Editing an antibody Fv against XisI

The target is the XisI protein from Cyanophyceae (residues written without a prefix): MDRLEQYRTEICTVFNQYLKDLPSKEQNETIAICDEKTDNYLLMNVGWNGYQRQHGIFFHLRIIEEKIHIEWNGTEEIVENLIEQGIPESAFIPAFRHPDFRAELAIV

The starting Fv (heavy chain H: and light chain L:, each numbered sequentially): VH: QVQLVQSGAEVKKPGASVKVSCKASGYTLTISTIQWVRQAPGQGLEWMGEILVMFGLTEYTENFKDRVTMTRDTSTSTVYMELSSLRSEDTAVYYCAREKNGFDGFEFLGVWGQGTLVTVSS VL: DIQMTQSPSSLSASVGDRVTITCGASENIDNYLNWYQQKPGKAPKLLIYGADNLEDGVPSRFSGSGSGTDFTLTISSLQPEDFATYYCQNTLDLPWTFGQGTKVEIK

This is the structural model for those sequences.
């Protein structure tokens, strides 16, 4: 399994474990979306809390040029578990910050 | 039971430096972003800067960028804020806080350290 | 930098009163605004994020509203534990900026 396929597989495995560990909620669902065609990996909430609409993406990874871009990090468990499974810290890009604030990472 | 525990109060003379520690317990700081905010006596809150712990990346406000350094020690789940060339107006409580990313791009400071009083006097 | 201006700077109120605090931004920040409560000698505590999203564990008597440049924090029925200083915070752009605070005191 090449590095890219390893990342794809591990992201979706960690997503599925995260979902299994979530408390059950009667009117609210957490959905994992793994799109290998565009290498976009999302977690979102859909549902209700009482009468308030619960709808939004709270976690987003992209794979770009064999790096894992953290586009939004609403639950730190995912990245922590990916590192625990053997993905090196150097594989991650803090894409939730503007490129100008992370320019020193772009050299390598 | 996520907590941020800061080092104790310090008394410094003008021109000295101070290094405040902020240690996580109950979780690992690996992917966290830690913000630093200070509050002078009887005054409001002033954002100083941040450190993206895993990446070692820092951003400071213009007011502090020449005097502040933020660092991390991932082996002890600790970040540090060092402020040099202290002046009497640097007397304040210094807070570390963990950033949380909410949905729709919302960011907020959900976990705060207890604060470290730094007193700068002759 | 985005300037945040709170009004009033202080107020006196009785238990059971409805209290409103306003926060104005120097430019459009959409709904990227947070509200914090701070009691003497304590760290600030998040109440509301994104203008109107109540943080878990915060009593429902707290509510937020507004968008753009004008924001309001409301306490529908003031309780003894609500006497504190309240801060709004811009999170649209760095540097993050806070309002100067509104102190809510016992009448």
């Amino acid at each position: 399994m090449d590095r890219l396929e390893q990342y794809r597989t591990e992201i979706c495995t960690v997503f599925n474990q995260y979902l299994k560990d979530l408390p059950s909620k009667e009117q609210n669902e957490t959905i994992a979306i793994c799109d290998e065609k565009t290498d976009n990996y999302l977690l979102m909430n859909v549902g209700w809390n009482g009468y308030q609409r619960q709808h939004g993406i709270f976690f987003h990874l992209r794979i770009i040029e064999e790096k894992i871009h953290i586009e939004w990090n609403g639950t730190e468990e995912i990245v922590e578990n990916l590192i625990e499974q053997g993905i090196p810290e150097s594989a991650f890009i803090p894409a939730f910050r503007h490129p100008d604030f992370r320019a020193e990472l772009a050299i390598v | 039971q996520v907590q941020l525990v800061q080092s104790g109060a310090e008394v410094k003379k003008p021109g000295a430096s101070v290094k405040v520690s902020c240690k996580a317990s109950g979780y690992t700081l690996t992917i966290s972003t830690i913000q630093w905010v200070r509050q002078a006596p009887g005054q409001g809150l002033e954002w100083m800067g941040e450190i993206l712990v895993m990446f070692g990346l820092t951003e400071y406000t213009e007011n502090f960028k020449d005097r502040v350094t933020m660092t991390r020690d991932t082996s002890t789940s600790t970040v540090y804020m060092e402020l040099s060339s202290l002046r009497s107006e640097d007397t304040a409580v210094y807070y570390c806080a963990r950033e949380k990313n909410g949905f729709d791009g919302f960011e907020f400071l959900g976990v705060w350290g207890q604060g470290t009083l730094v007193t700068v006097s002759s | 930098d985005i300037q945040m201006t709170q009004s009033p700077s202080s107020l006196s109120a009785s238990v059971g009163d409805r209290v409103t605090i306003t926060c104005g931004a120097s430019e459009n920040i959409d709904n990227y605004l947070n509200w914090y409560q701070q009691k003497p000698g304590k760290a600030p505590k998040l109440l509301i994020y994104g203008a109107d999203n109540l943080e878990d564990g915060v009593p429902s008597r707290f509510s937020g509203s507004g968008s753009g440049t004008d924001f309001t924090l409301t306490i529908s029925s003031l309780q003894p534990e609500d006497f504190a200083t309240y801060y709004c915070q811009n999170t649209l752009d760095l540097p993050w900026t806070f309002g100067q605070g509104t102190k809510v005191e016992i009448k």

All structures and binding outcomes here are computational predictions, and none has been measured.

1. How do H:S32Y and H:F106W together compare with the starting design, the first parent? The calculation disfavors them, and both are dropped. In CDR-H1, H:S32 hydrogen-bonds to the target's E76, whereas tyrosine lies against E76 and bonds to the backbone of T75 and E76. Neighboring H:I31 loses I70 and E76, so the larger ring may displace the loop. H:106 in CDR-H3 only grazes W72 either way, though its share of the loss is unknown.

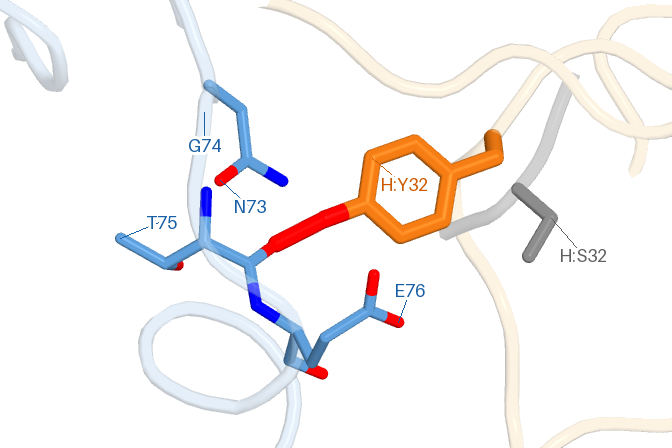
H:S32Y near N73, G74, T75 and E76, with the old side chain gray, the new one orange and target residues blue. These views use one predicted model apiece and draw its polar contacts as dashes; some don't hold up in repeat predictions, and the text doesn't count them.

2. What follows from H:M54F in CDR-H2 with H:G105F in CDR-H3? This pair is disfavored, so the parent stays. H:M54 rests against I83, E89 and F92, but phenylalanine misses F92. H:F105 turns a faint contact with W72 into a fuller one, while H:I31 loses I70 and E76 and H:S32 loses its hydrogen bond. The rigid rings may disturb the fit more than they add to it.

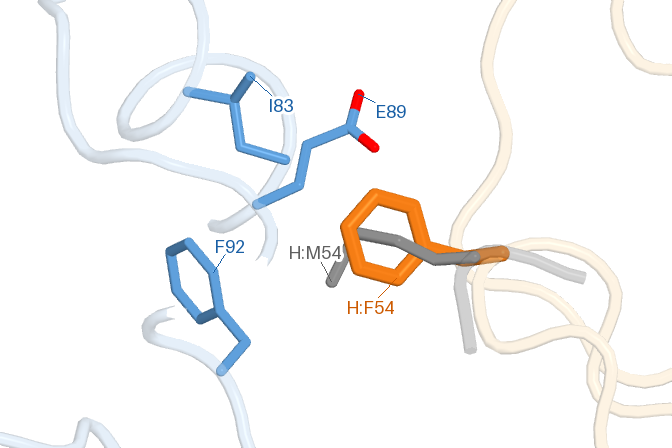
H:M54F beside the target's I83, E89 and F92.

3. How does the design fare with H:F55W and H:E107I? The calculation favors it, and it becomes the parent. In CDR-H2, H:F55 meets F92, I93, P94 and L105. Tryptophan gives up I93 here but reaches I70 and F96, and it hydrogen-bonds to the F92 backbone, which a phenyl ring cannot do. In CDR-H3, H:I107 keeps W72 while surrendering the glutamate's salt bridge to R97, and L:L94 gains contact with F101. Better coverage of this nonpolar surface is a plausible reason, though neither edit is tested alone.

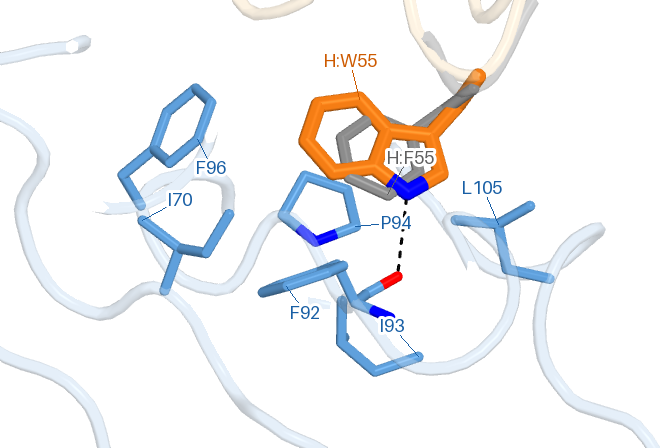
H:F55W among the target's I70, F92, I93, P94, F96 and L105.

4. What do the CDR-H2 edits H:L57Y and H:E59Y bring? The result is about level with the parent, which is retained. H:L57 touches R102, E104 and L105; tyrosine exchanges L105 for P94 and A103 and bonds to the R102 backbone. H:59 contacts F101 either way. Elsewhere H:L52 gains R97 and H:R72 forms a salt bridge with E104, but H:I31 and H:S32 lose E76, and H:W55 loses L105. Gains and losses may cancel.

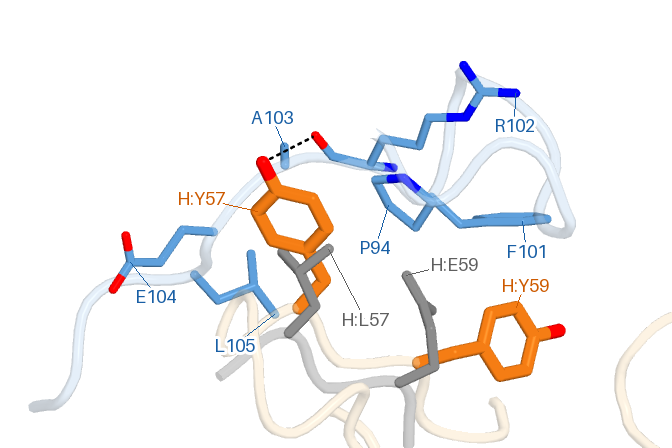
H:L57Y and H:E59Y with the target's P94, F101, R102, A103, E104 and L105.

5. Where does H:F103V in CDR-H3 leave the design? The calculation has no real preference, and the edit is set aside. Phenylalanine lies against N45 and G56, and valine against G56 and F58. A smaller nonpolar side chain apparently serves about as well on these strands.

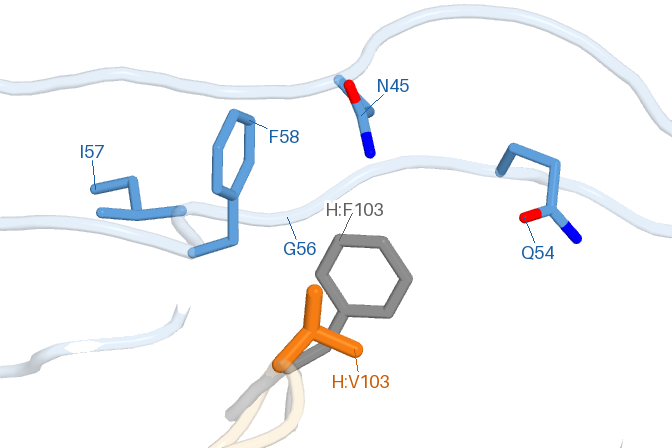
H:F103V near the target's N45, Q54, G56, I57 and F58.

6. What happens with H:L57R and H:N101T? They are strongly disfavored and are discarded. In the parent, H:L57 lies along R102, E104 and L105, while H:N101 in CDR-H3 contacts W72 and N73 and bonds to the N73 backbone. The edited Fv cannot be placed reliably on the target, so there are no new contacts to explain the result. Arginine might be repelled by R102, or threonine might be too short for the backbone bond, but both ideas are conjecture.

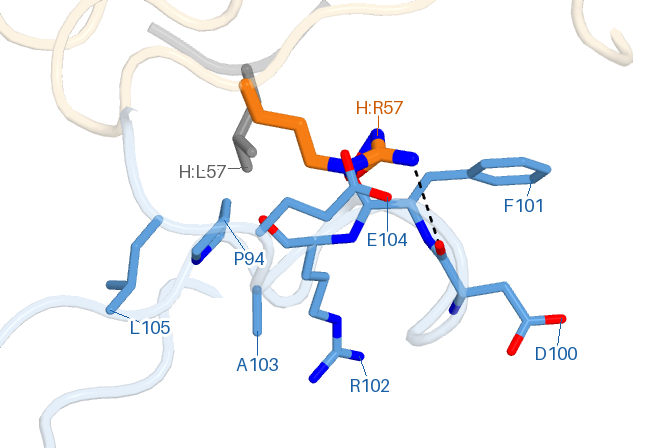
H:L57R with the target's P94 and the stretch from D100 to L105.

7. How does H:T33M in CDR-H1 do alongside H:F106W? The calculation disfavors the pair by a wide margin, leaving the parent in place. H:T33 only brushes F96 and R97, whereas methionine presses against R97. H:106 remains at the fringe of W72. H:D104 gains a backbone-to-backbone hydrogen bond with I57, and H:W55 loses F96. These modest shifts do not explain so large a drop. H:F106W also appears in round 1, but never alone, so its role is unresolved.

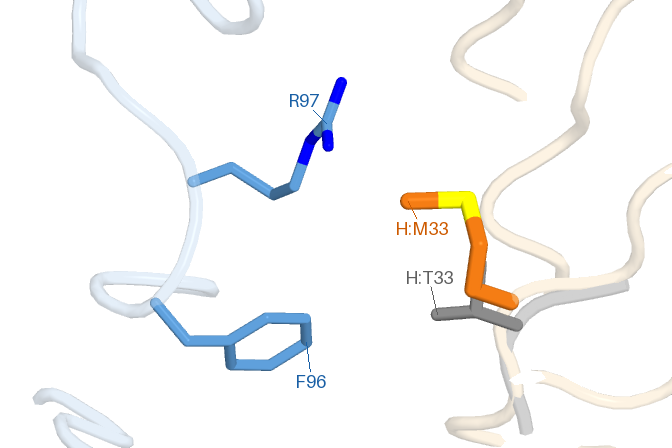
H:T33M beside the target's F96 and R97.

8. What is the effect of H:T30R in CDR-H1? This edit is favored and passes into the parent. Threonine scarcely reaches I83 and E89. Arginine lies against both and forms salt bridges with E80 and E89. As the only edit, it earns the credit, probably because a long, positively charged side chain suits this acidic, helical patch.

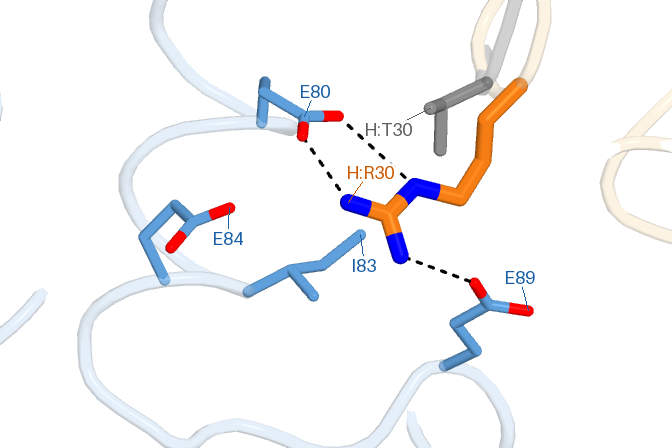
H:T30R with the target's E80, I83, E84 and E89.

9. And what of H:T28K in the same loop? It comes out about even, so the parent keeps threonine. H:T28 touches E80; lysine preserves that contact and adds salt bridges to E80 and E84. The new pairs bring no clear gain in predicted binding, perhaps because ordering a flexible lysine and stripping away its water cost as much as they return.

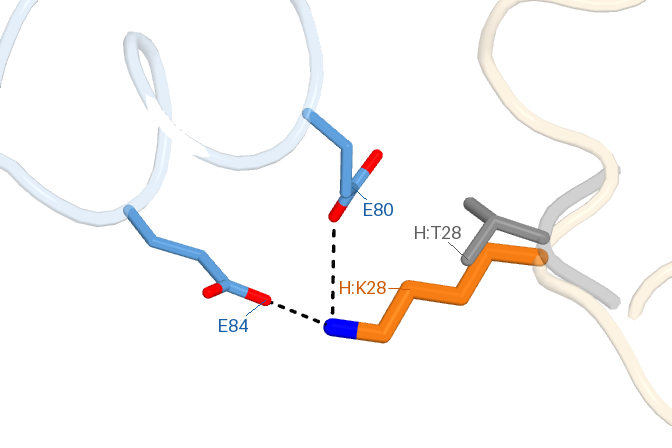
H:T28K near the target's E80 and E84.

10. How do H:L52Y and H:N101V compare with the parent? Together they are heavily disfavored, and neither is kept. In CDR-H2, H:L52 covers P94 and F96, but tyrosine retains only F96. H:V101 touches G74 in place of W72 and lacks asparagine's bond to the N73 backbone. H:F103 gains Q54, yet the H:E99 salt bridge to R97, the H:G102 bond to W72 and the L:L94 contact with F101 all vanish. Such widespread losses suggest a shifted interface, which either edit could cause.

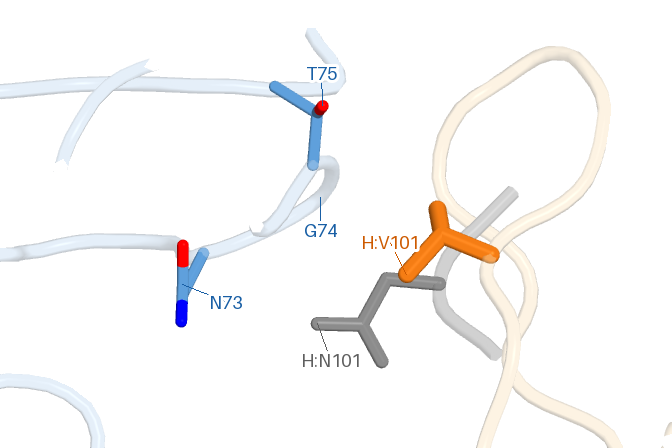
H:N101V near the target's N73, G74 and T75, with the old binder laid onto the new pose.

11. What comes of combining H:I31V with H:N101H? The combination is favored by the calculation and becomes the parent. Valine keeps isoleucine's contacts with E76 and V79, and its backbone now bonds to N73. Histidine preserves the W72 contact and the bond to the N73 backbone while also leaning on N73 and F96. H:R30 loses its close packing with E89 but keeps the salt bridge. A snugger fit around N73 may explain the gain, with the credit shared in unknown proportions.

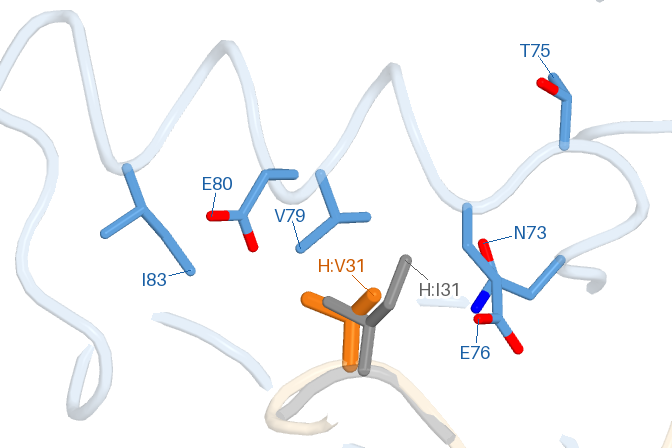
H:I31V among the target's N73, T75, E76, V79, E80 and I83.

12. How does H:G102A in CDR-H3 fare? It is neither favored nor disfavored, and glycine stays. Both residues hydrogen-bond to W72 through their own backbone, so the added methyl group seems to be tolerated without contributing.

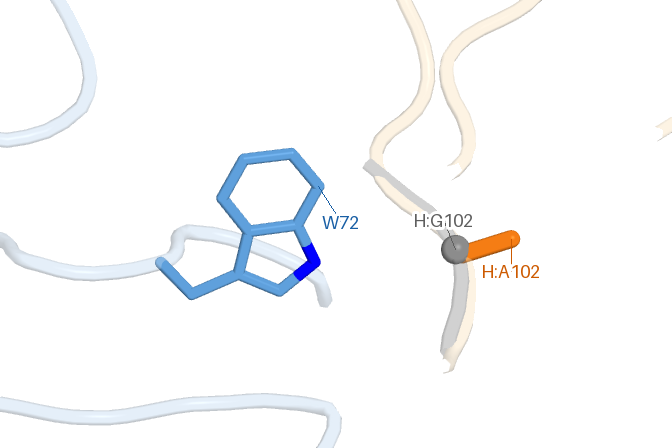
H:G102A beside the target's W72.

13. What results from H:F103P with H:F106L? The calculation finds little difference, and the parent stands. H:F103 now spans N45, G56 and F58, of which proline keeps only G56. Leucine at H:106 skims W72 just as phenylalanine does. Together with round 5, this suggests that neither aromatic ring is essential to predicted binding.

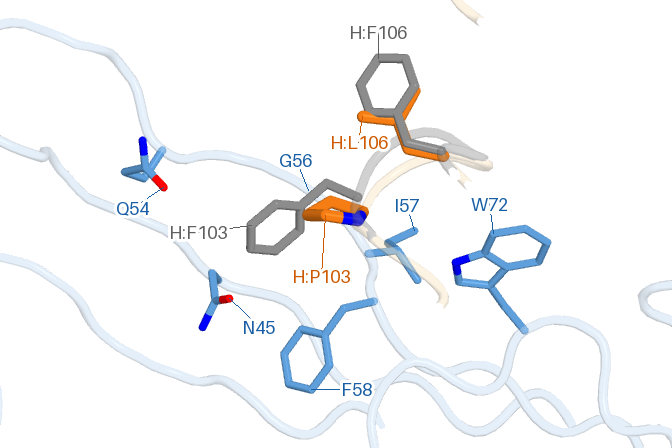
H:F103P and H:F106L with the target's N45, Q54, G56, I57, F58 and W72.

14. Where does H:T28S stand against the parent? The two are roughly tied, and the edit is not adopted. In this parent H:T28 hydrogen-bonds to E80, which serine hardly reaches. That bond appears to matter little.

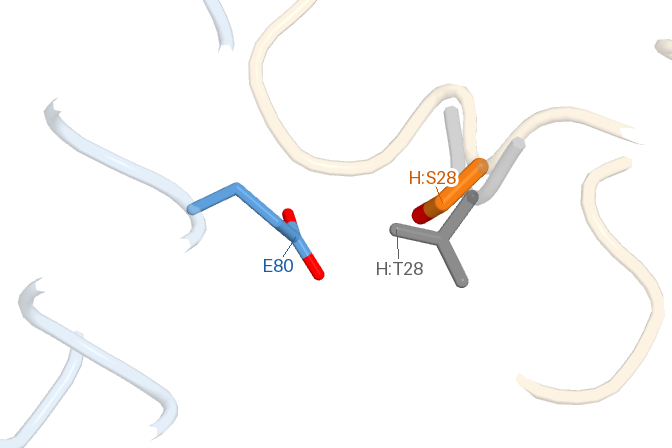
H:T28S next to the target's E80.

15. What happens when H:T28S is joined by H:M54L? The outcome is essentially unchanged, so neither is carried forward. Serine again loses the bond to E80. Leucine keeps methionine's contacts with E89 and F92 and adds I83. Unlike phenylalanine in round 2, it holds on to F92, which suggests that this site suits an aliphatic side chain.

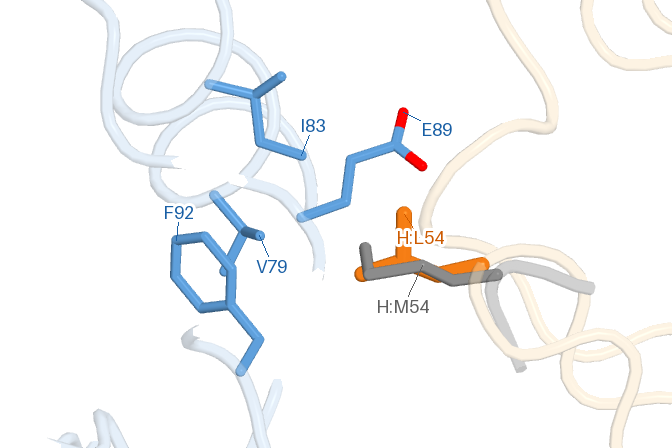
H:M54L near the target's V79, I83, E89 and F92.

The best design is the one from round 11, carrying H:T30R, H:I31V, H:F55W, H:N101H and H:E107I. The calculation favors it greatly over the start, and its interface is predicted with confidence.

Its sequence is: VH: QVQLVQSGAEVKKPGASVKVSCKASGYTLRVSTIQWVRQAPGQGLEWMGEILVMWGLTEYTENFKDRVTMTRDTSTSTVYMELSSLRSEDTAVYYCAREKHGFDGFIFLGVWGQGTLVTVSS VL: DIQMTQSPSSLSASVGDRVTITCGASENIDNYLNWYQQKPGKAPKLLIYGADNLEDGVPSRFSGSGSGTDFTLTISSLQPEDFATYYCQNTLDLPWTFGQGTKVEIK

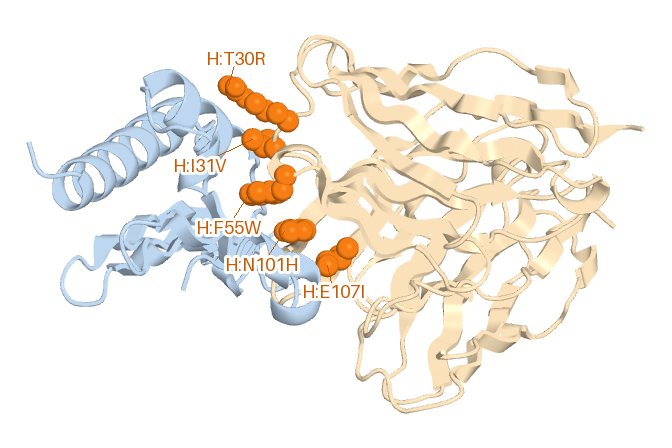
The whole final complex, with the target pale blue, the binder pale orange and the side chains that differ from the start as orange spheres.

Against XisI, the predictions favor a heavy-chain interface with a nonpolar center and well-placed polar partners around it. H:W55 covers I70, F92, I93, P94, F96 and L105 and bonds to the F92 backbone, flanked by aliphatic side chains at H:52, H:54 and H:57. Around W72 and N73, the favored arrangement has compact H:V31, a hydrogen-bonding ring in H:H101, the backbone of H:102 and nonpolar H:I107. The evidence for H:W55, H:I107, H:V31 and H:H101 comes only from paired edits.

The clearest single preference is for arginine at H:30, facing E80 and E89. The best design also keeps H:S32 and H:R98 paired with E76, and H:E50 and H:E99 with R97. H:28 and H:103 accept the alternatives tried without benefit, as does H:102.

The predictions argue against the combinations that put more bulk at H:32, H:33, H:52, H:54, H:105 or H:106, and against those with threonine or valine at H:101 or arginine at H:57, although none of these edits is isolated. An added contact is most promising when the surrounding interface survives it.